# Fitting a two-helix binder to a yeast histone acetyltransferase

The surface covered on this histone acetyltransferase from Saccharomycetales had three main parts: a helix running into a proline-containing loop, a largely hydrophobic stretch at the C-terminus, and a group of strands with their neighboring loops. A 64-residue minibinder lay across them. Every structure and binding effect described here was computed, not measured.

Target sequence: MSEYGVLAERNIERVSFGDYDFNTWYGNGAYFSPGSSDLGVDCCISGRRKSAPVRAPHFWLDCLYVCDFCFKYSTDRALMAQHRAICPLNKAYPPLGTLVYADSKSRRVIKRIRGFRHELFCQNLALFGKLFLDDKSVYYNVDAFDFYVVYAPETNHDAGERARLKPMGFFSKEVNAWDEDNNLACICVFPPFQRLRLGSLLVEFSYALARVTPGQARSGPEFPLSPFGQATYLRFWAKRLAFVIWNDFSTAESVSLRDLADKTGFRKDDCLLALEYMGVLFEAEEVILERRALRGWCDANNVDPTVLATSLDPAGILF

Starting binder: DLKELKKELTKYFFKIAETQGKSKDPKSSADLFRRLKIFNKLQKEFKKYLKKEWKEKWGDDLDD

Co-folded model of the target and the binder:
């Protein structure tokens, strides 16, 4: 029988992440020793493990315990609990990296954490994210990337106790990508924290960052996108294009793709993907603005094209 | 007033973004860097008020 992770199957059934326990979505062989189902480096144990991890019938490991402060991991629940108690990052406010976004209404922050300065943190974060990303390579060498981690208070916190800020998702960006039009390499919102508009916040922030970065006047995510990423970006692009078409080109019968790209900061190809998604016709070098189709898409998707609704508060940008 | 400072930062951010969207001209590049410098000064002032508002509302310190 083959023991390698290339079985295209999940190899870890679930993760324990702080007070959350949830299923993985995809496998990650990088957690394990080469050619083995034994956990490679257990970040909470120095030296050789004495007991075998618990195995489910269809998995290499039934539960991976992950620190919700630093993303160190272990197969041992008790050792993870000991680590969490003394984790250097176990603070009410996340201490690593540079604050680049803060919204006092929602108590959401984004911290930029540099791979070359915080290599172990970023490696463990990337390993964790891979459990929920289908189409991305594991970032073994994180030196080339910045990680933009969103922190927010947990929605399920006990009365009388101030909720701590916990990491809920991230995106990565290559540090020296000024000669490329990629503003985002990977995006991941951890499953328990989905449907809180954190994905749209991260996407909007990645574009805000690019718009003030010399050389990234037009930009977008690195392809291919995960299924989650694709849904998030198509909705984001479509909403922004609907707003721009409705307000900045209100009387036009057509608009050039270049004008849309310049106005939005989107790549031309990303604009085309979104227009096809919306059912808006185009022909060669011009987009024919069939406003009934545009309004139809907006109505079906509960979008008011007269208002630019965002998850990002521009006043919270600090970079 | 914090509300007015937030409005000014938001306006200036979009002004910078608009400048970059049009920029293939060397003069526009120099103007972009000048606008970024002004934006950064405004951000430093805003950060002071944001830290105060954060502490008042949530009781902890922003960006220790």
């Amino acid at each position: 029988m083959s023991e390698y992770g290339v079985l295209a199957e999940r190899n870890i059934e679930r993760v324990s992440f702080g007070d959350y326990d949830f299923n993985t979505w995809y496998g990650n062989g990088a957690y394990f020793s080469p050619g083995s189902s034994d956990l490679g480096v257990d970040c909470c144990i120095s030296g050789r493990r004495k007991s075998a991890p618990v195995r489910a019938p269809h998995f290499w490991l039934d539960c991976l315990y992950v620190c919700d402060f630093c993303f160190k991991y272990s197969t041992d629940r008790a050792l993870m609990a000991q680590h969490r108690a003394i984790c250097p990052l176990n603070k009410a406010y996340p201490p690593l990296g540079t604050l680049v976004y803060a919204d006092s209404k929602s108590r959401r922050v984004i911290k930029r954490i540099r791979g070359f300065r915080h290599e172990l943190f970023c490696q463990n974060l990337a390993l964790f994210g891979k459990l929920f990303l289908d189409d991305k390579s594991v970032y073994y060498n994180v030196d080339a990337f910045d990680f933009y981690v969103v922190y927010a208070p947990e929605t399920n916190h006990d009365a009388g106790e101030r909720a701590r800020l916990k990491p809920m998702g991230f995106f990565s960006k290559e540090v020296n990508a000024w000669d490329e039009d990629n503003n985002l390499a990977c995006i991941c919102v951890f499953p328990p924290f989905q449907r809180l508009r954190l994905g749209s916040l991260l996407v909007e922030f990645s574009y805000a960052l690019a718009r003030v970065t010399p050389g990234q006047a037009r930009s977008g995510p690195e392809f291919p996108l995960s299924p989650f990423g694709q849904a998030t970006y198509l909705r984001f692009w479509a909403k922004r294009l609907a707003f721009v078409i409705w307000n900045d080109f209100s009387t036009a019968e057509s608009v050039s793709l270049r004008d849309l790209a310049d106005k939005t900061g989107f790549r031309k190809d990303d604009c085309l993907l979104a227009l096809e998604y919306m059912g808006v016709l185009f022909e060669a070098e011009e987009v024919i603005l069939e406003r009934r189709a545009l309004r139809g898409w907006c109505d079906a998707n509960n979008v008011d094209p007269t208002v630019l609704a965002t998850s990002l508060d521009p006043a919270g940008i600090l970079f | 007033d914090l509300k007015e400072l937030k409005k000014e930062l938001t306006k200036y951010f979009f002004k910078i973004a608009e400048t970059q969207g049009k920029s293939k001209d060397p003069k526009s590049s120099a103007d972009l860097f000048r606008r970024l410098k002004i934006f950064n000064k405004l951000q430093k002032e805003f950060k002071k008020y944001l830290k105060k508002e954060w502490k008042e509302k949530w009781g902890d310190d922003l960006d220790d």

The binder's helices met the target around Val212 and Pro214 and along Pro314 to Leu318. The end of its second helix and its tail reached the target's Tyr93, Ser104 and Arg107. Each variant was made from the running best and compared with it. Throughout, residues numbered up to 64 are the binder's, and higher numbers are the target's.

## Along the binder's helices

The first variant put serine in place of Ala17, a first-helix residue that rested against the target's Arg211 and hydrogen-bonded to it through its own backbone. Predicted affinity was essentially unchanged, so the starting design stayed. Serine made the same contacts, its hydroxyl apparently adding little.

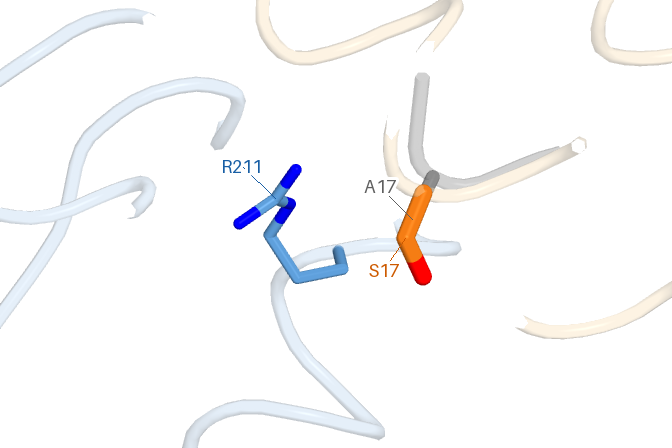
Serine (orange) in place of Ala17 (gray), with the target's Arg211 in blue. In every panel, a dashed line is a polar contact in that particular model; the description keeps to bonds found in a majority of the models.

Next came leucine in place of Lys57, which only grazed the target's Ser104 and Lys105 from the second helix. The edit was computed to be favorable and was carried forward. Leucine made no lasting target contact, but Leu36 gained packing on Pro214, Trp54 reached Tyr93 and Trp58 bonded to the Ala163 backbone, while Glu53 left Ser104 and Phe46 left Ala315. The benefit was probably indirect, perhaps from how the helix settled.

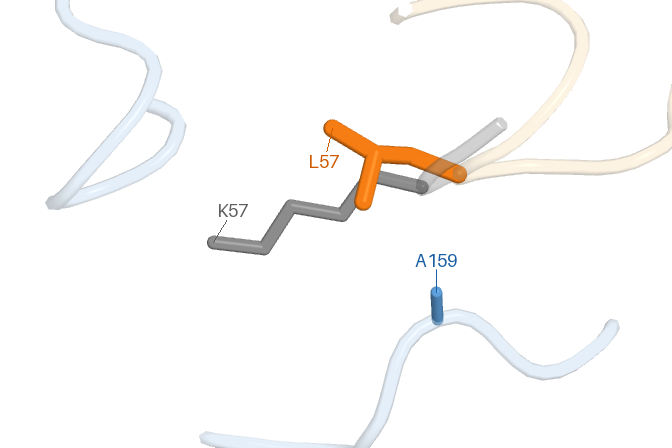
Leucine in place of Lys57, with the target's Ala159 and the old binder overlaid on the new pose.

Methionine then went in place of Lys6, which lay against the target's Ala315 early in the first helix. This variant was predicted to bind more weakly and was dropped. Methionine found no steady partner and the binder sat differently, suggesting that lysine helped position it.

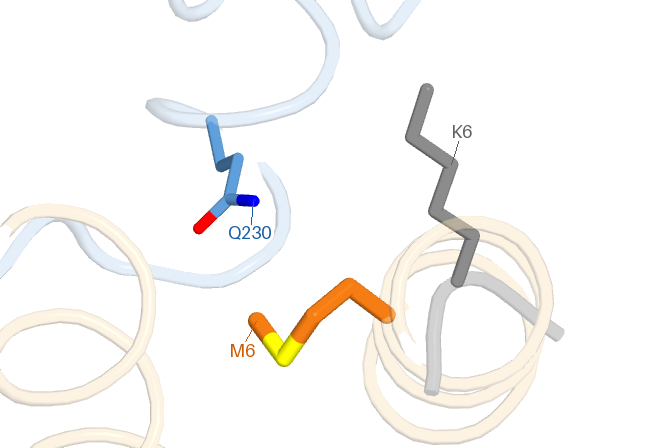
Methionine in place of Lys6, with the target's Gln230 and the old binder overlaid on the new pose.

## Facing the target's C-terminus

In the running best, Phe46 of the second helix leaned on the target's Leu318. Leucine in place of Phe46 was predicted to destabilize the complex greatly and was not kept. The binder could not be placed reliably, leaving no new contacts to interpret. A smaller, branched side chain may have been a poor substitute for the flat ring.

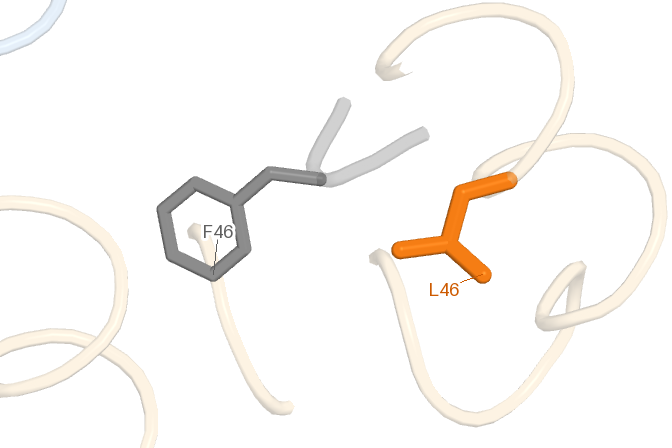
Leucine in place of Phe46, with the old binder superimposed on the new pose.

Tyrosine in place of Phe46 altered the same contact with Leu318. It was predicted to bind far more tightly and became the running best. The ring lay against the target's Ser104, Gly316 and Leu318, and the residue hydrogen-bonded to the backbone of Ala102 and Ser104. Tyrosine likely suited this junction by keeping aromatic packing while offering a hydroxyl to nearby backbone.

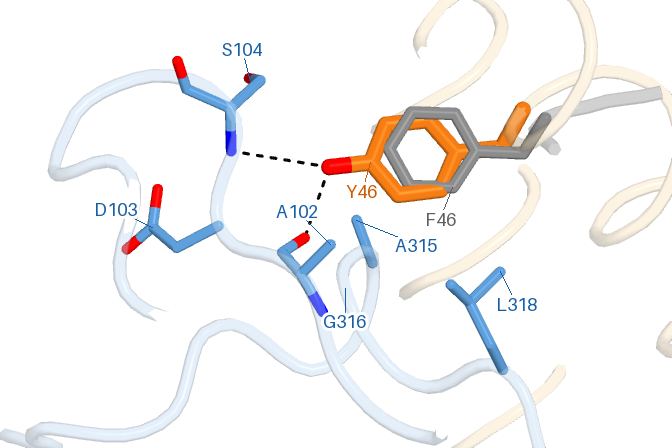
Tyrosine in place of Phe46, among the target's Ala102, Ser104, Gly316 and Leu318.

## The proline loop and the binder's tail

One variant combined valine in place of Leu32, which touched the target's Pro214 from the second helix, with isoleucine in place of Asp60, a tail residue by then without a steady partner. The pair was expected to enhance affinity, and both edits were kept. Val32 only brushed Pro214, whereas Ile60 settled against Tyr93 and Leu165, a plausible hydrophobic gain. Gln20 added bonds to the Gly215 and Gln216 backbone, while Lys6, Ala17 and Tyr46 lost hydrogen bonds. This comparison alone could not divide the credit.

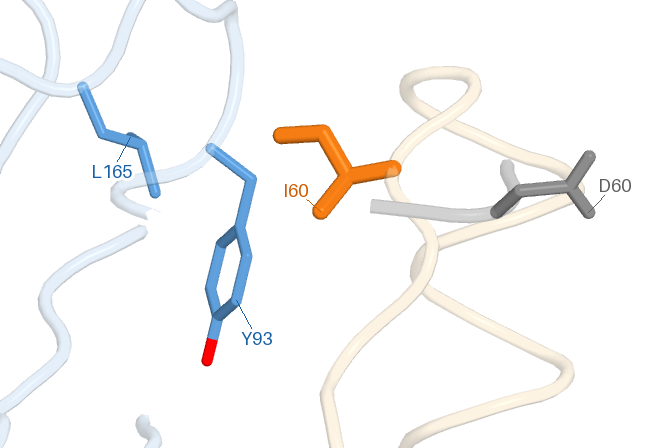
Isoleucine in place of Asp60, with the target's Tyr93 and Leu165 and the old binder overlaid.

Arginine was tried in place of Lys27, which met the target's Pro214 and Gly215 from the loop between the binder's helices. The edit was computed to be neutral and was left behind. Arginine touched the same residues, so either long, positive side chain seemed to serve.

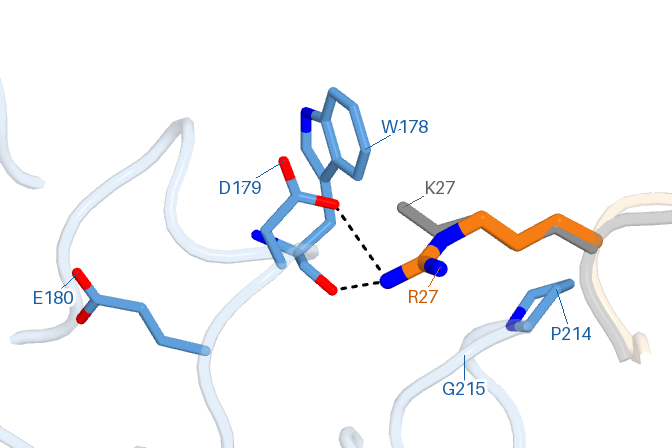
Arginine in place of Lys27, near the target's Trp178, Asp179, Glu180, Pro214 and Gly215.

Gln20, in the first helix, hydrogen-bonded to the target's backbone at Arg211, Thr213, Gly215 and Gln216 and touched Pro214 and Ala217. With isoleucine in place of Gln20, predicted binding was about the same, and the running best stood. Isoleucine lay against Val212 and Pro214. Pro26 also reached Pro214, while Phe33 left it and Lys27 left Gly215. Hydrophobic packing may have offset the lost hydrogen bonds.

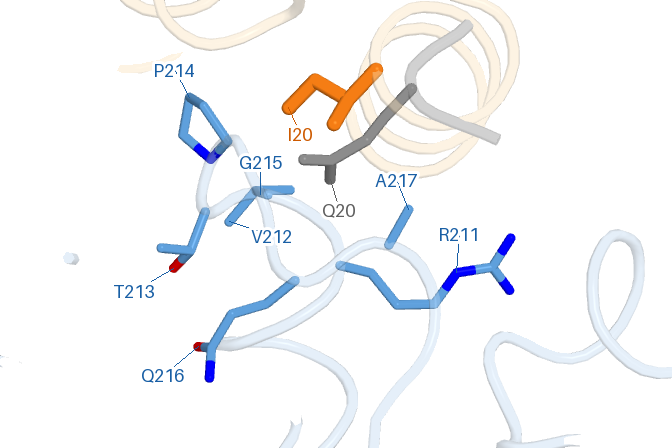
Isoleucine in place of Gln20, beside target residues Arg211 through Ala217.

Aspartate in place of Ile60, which rested on the target's Tyr93 and Leu165, restored the original residue while retaining Val32. This was expected to reduce affinity, so isoleucine stayed. Aspartate held no steady contact, and the binder's contacts around Ser104 and Leu318 rearranged. With position 60 isolated, the result supported a hydrophobic contribution from isoleucine.

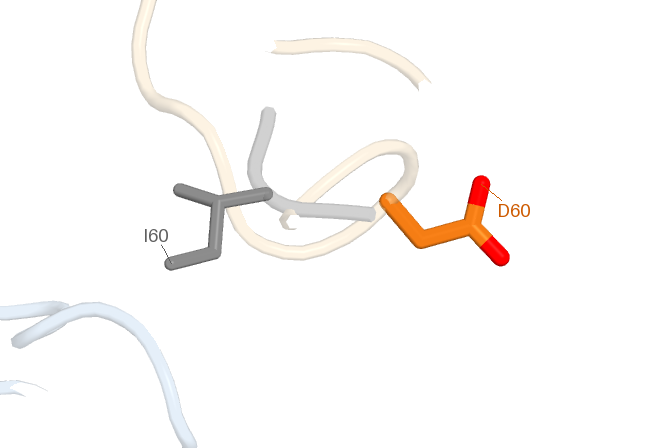
Aspartate in place of Ile60, with the old binder superimposed on the new pose.

## Backbone hydrogen bonds and the strand region

Alanine in place of Gln20 was paired with leucine in place of Gln43. The former glutamine bonded to the proline loop, while the latter, in the second helix, bonded to the target's Ile317 backbone and touched Leu318. The combination was computed to be strongly unfavorable and was discarded. Ala20 had no lasting contact, and Leu43 lay against Leu318 and Phe319 without the hydrogen bond. The binder shifted, rearranging its first-helix contacts. Losing both polar anchors was a likely cause, though their shares were unknown.

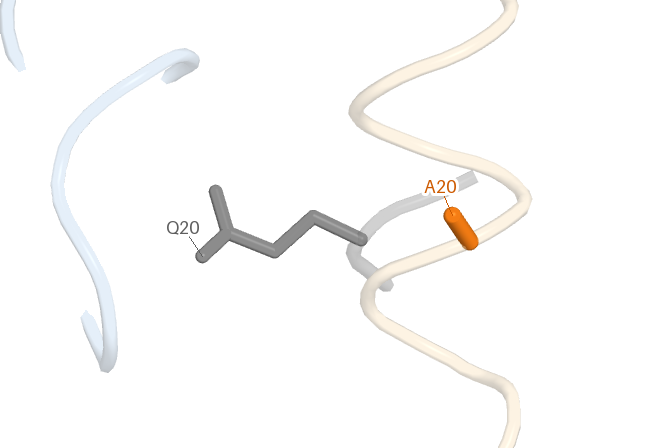
Alanine in place of Gln20, with the old binder superimposed on the new pose.

In the tail, alanine went in place of Asp63, which had packing and hydrogen bonds with the target's Tyr93 and Leu99 and a salt bridge to Lys111. Expected affinity hardly moved, and the edit was not adopted. Only a bond from the alanine's backbone to Tyr93 remained. Polar contacts near a chain end may have been worth little in competition with water.

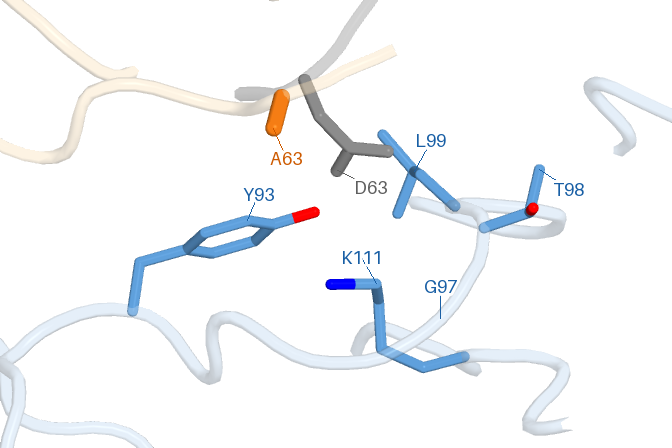
Alanine in place of Asp63, near the target's Tyr93, Leu99 and Lys111.

Another pair put aspartate in place of Gln20, at the proline loop, and tyrosine in place of Trp58, which lay against the target's Ser104 and Arg107 at the end of the second helix. The variant was predicted to bind far more weakly and was set aside. Tyr58 kept the Arg107 contact and bonded to the Ser104 backbone, but Asp20 had no steady partner. A short, negative side chain may have suited backbone carbonyls poorly, although the smaller ring at 58 could also have mattered.

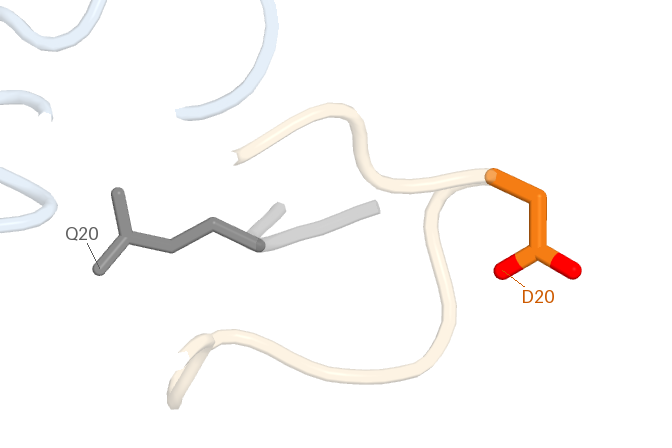
Aspartate in place of Gln20, with the old binder superimposed on the new pose.

Valine in place of Ile60 trimmed the side chain spanning the target's Tyr93 and Leu165. The edit was predicted to destabilize the complex and was not kept. Valine reached only Tyr93, suggesting that this site called for length as well as hydrophobicity.

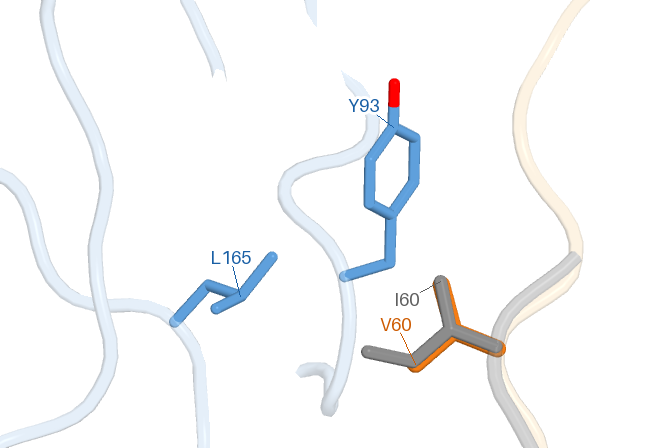
Valine in place of Ile60, with the target's Tyr93 and Leu165.

Threonine in place of Ala17, which touched the target's Arg211, came with serine in place of Gln43, the partner of Ile317 and Leu318. Together they were expected to reduce affinity sharply, and neither was retained. Thr17 added a hydrogen bond to Arg211, while Ser43 kept the Ile317 bond but lost Leu318. Phe13 also left Val212, and Gln20 left Pro214 and Gly215. Lost packing at 43, crowding at 17 or both could have been responsible.

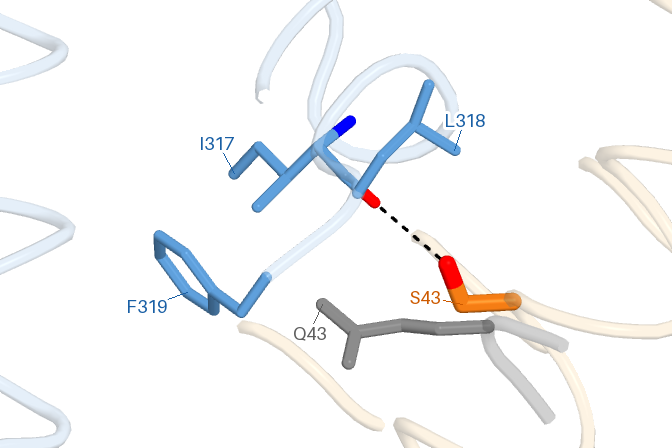
Serine in place of Gln43, beside the target's Ile317, Leu318 and Phe319.

In the second helix, valine went in place of Phe33, which touched the target's Pro214, and tyrosine in place of Trp54, which bonded to Ser104 and lay against it, Arg107 and Val109. The pair was computed to be unfavorable and was dropped. Val33 lost touch with the target, whereas Tyr54 kept the packing and bonded to the Asp103 backbone instead. Removing a ring from the proline was one plausible cost, but neither edit was tested alone.

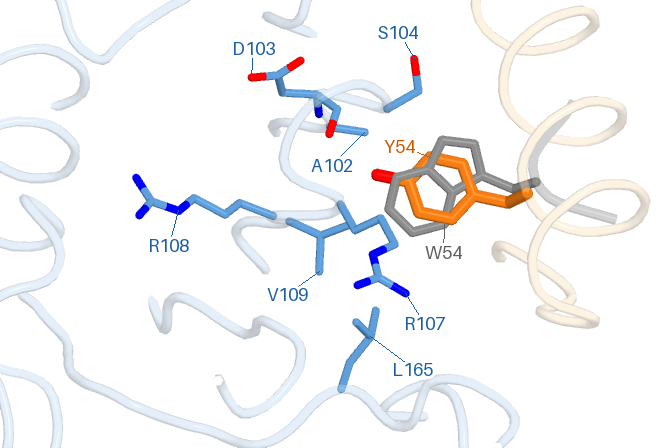
Tyrosine in place of Trp54, among the target's Asp103, Ser104, Arg107 and Val109.

Histidine in place of Gln43 changed only the residue that bonded to the target's Ile317 backbone and touched Leu318. It was predicted to destabilize the complex severely, so glutamine stayed. Histidine lay against both residues but bonded to the Leu318 backbone, and Gln20 and Leu36 lost contacts at the proline loop. The rigid ring may have disturbed how the binder sat across both patches.

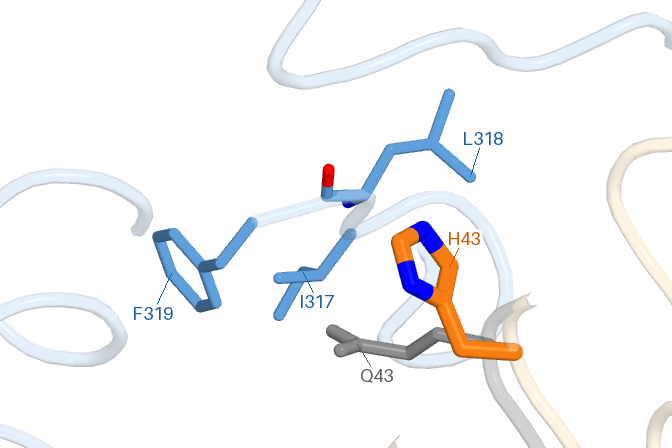
Histidine in place of Gln43, beside the target's Ile317, Leu318 and Phe319.

## The whole interface

The best design overall carried valine in place of Leu32, tyrosine in place of Phe46, leucine in place of Lys57 and isoleucine in place of Asp60. It was predicted to bind far more tightly than the start.

Final binder: DLKELKKELTKYFFKIAETQGKSKDPKSSADVFRRLKIFNKLQKEYKKYLKKEWKELWGIDLDD

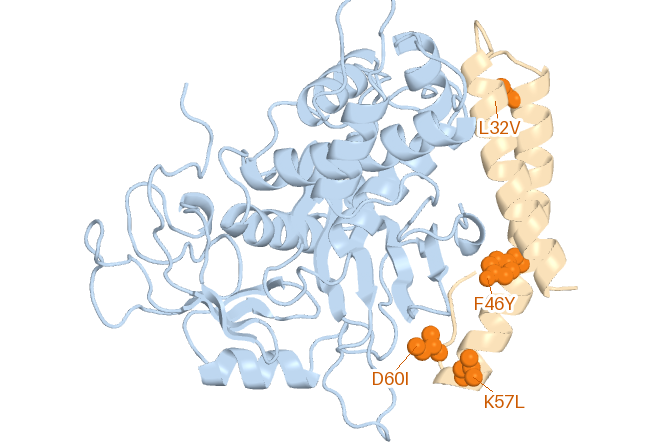
The final complex, with the target pale blue, the binder pale orange and side chains that differ from the start as orange spheres.

The predictions favored tyrosine at binder position 46, facing the target's C-terminus. In the final model it retained only packing on Ala315, so its earlier hydrogen bonds were an uncertain explanation. They also favored a hydrophobic side chain at 60 long enough to span Tyr93 and Leu165, glutamine at 43 to join a backbone hydrogen bond with Leu318 packing, lysine over methionine at 6, and leucine over lysine at 57.

At the proline loop, position 20 accepted glutamine or isoleucine, both of which reached the target. Alanine and aspartate there, like smaller replacements for the aromatics at 33, 54 and 58, appeared only in pairs computed to be unfavorable, so the case against each was less certain. Phe13, Ile16 and Leu36 supplied hydrophobic packing around the target's Val212 but were never varied, and positions 17, 27 and 63 tolerated the single edits tried. The clearest things to avoid, by these predictions, were leucine at 46, histidine at 43, and a shorter or negatively charged side chain at 60.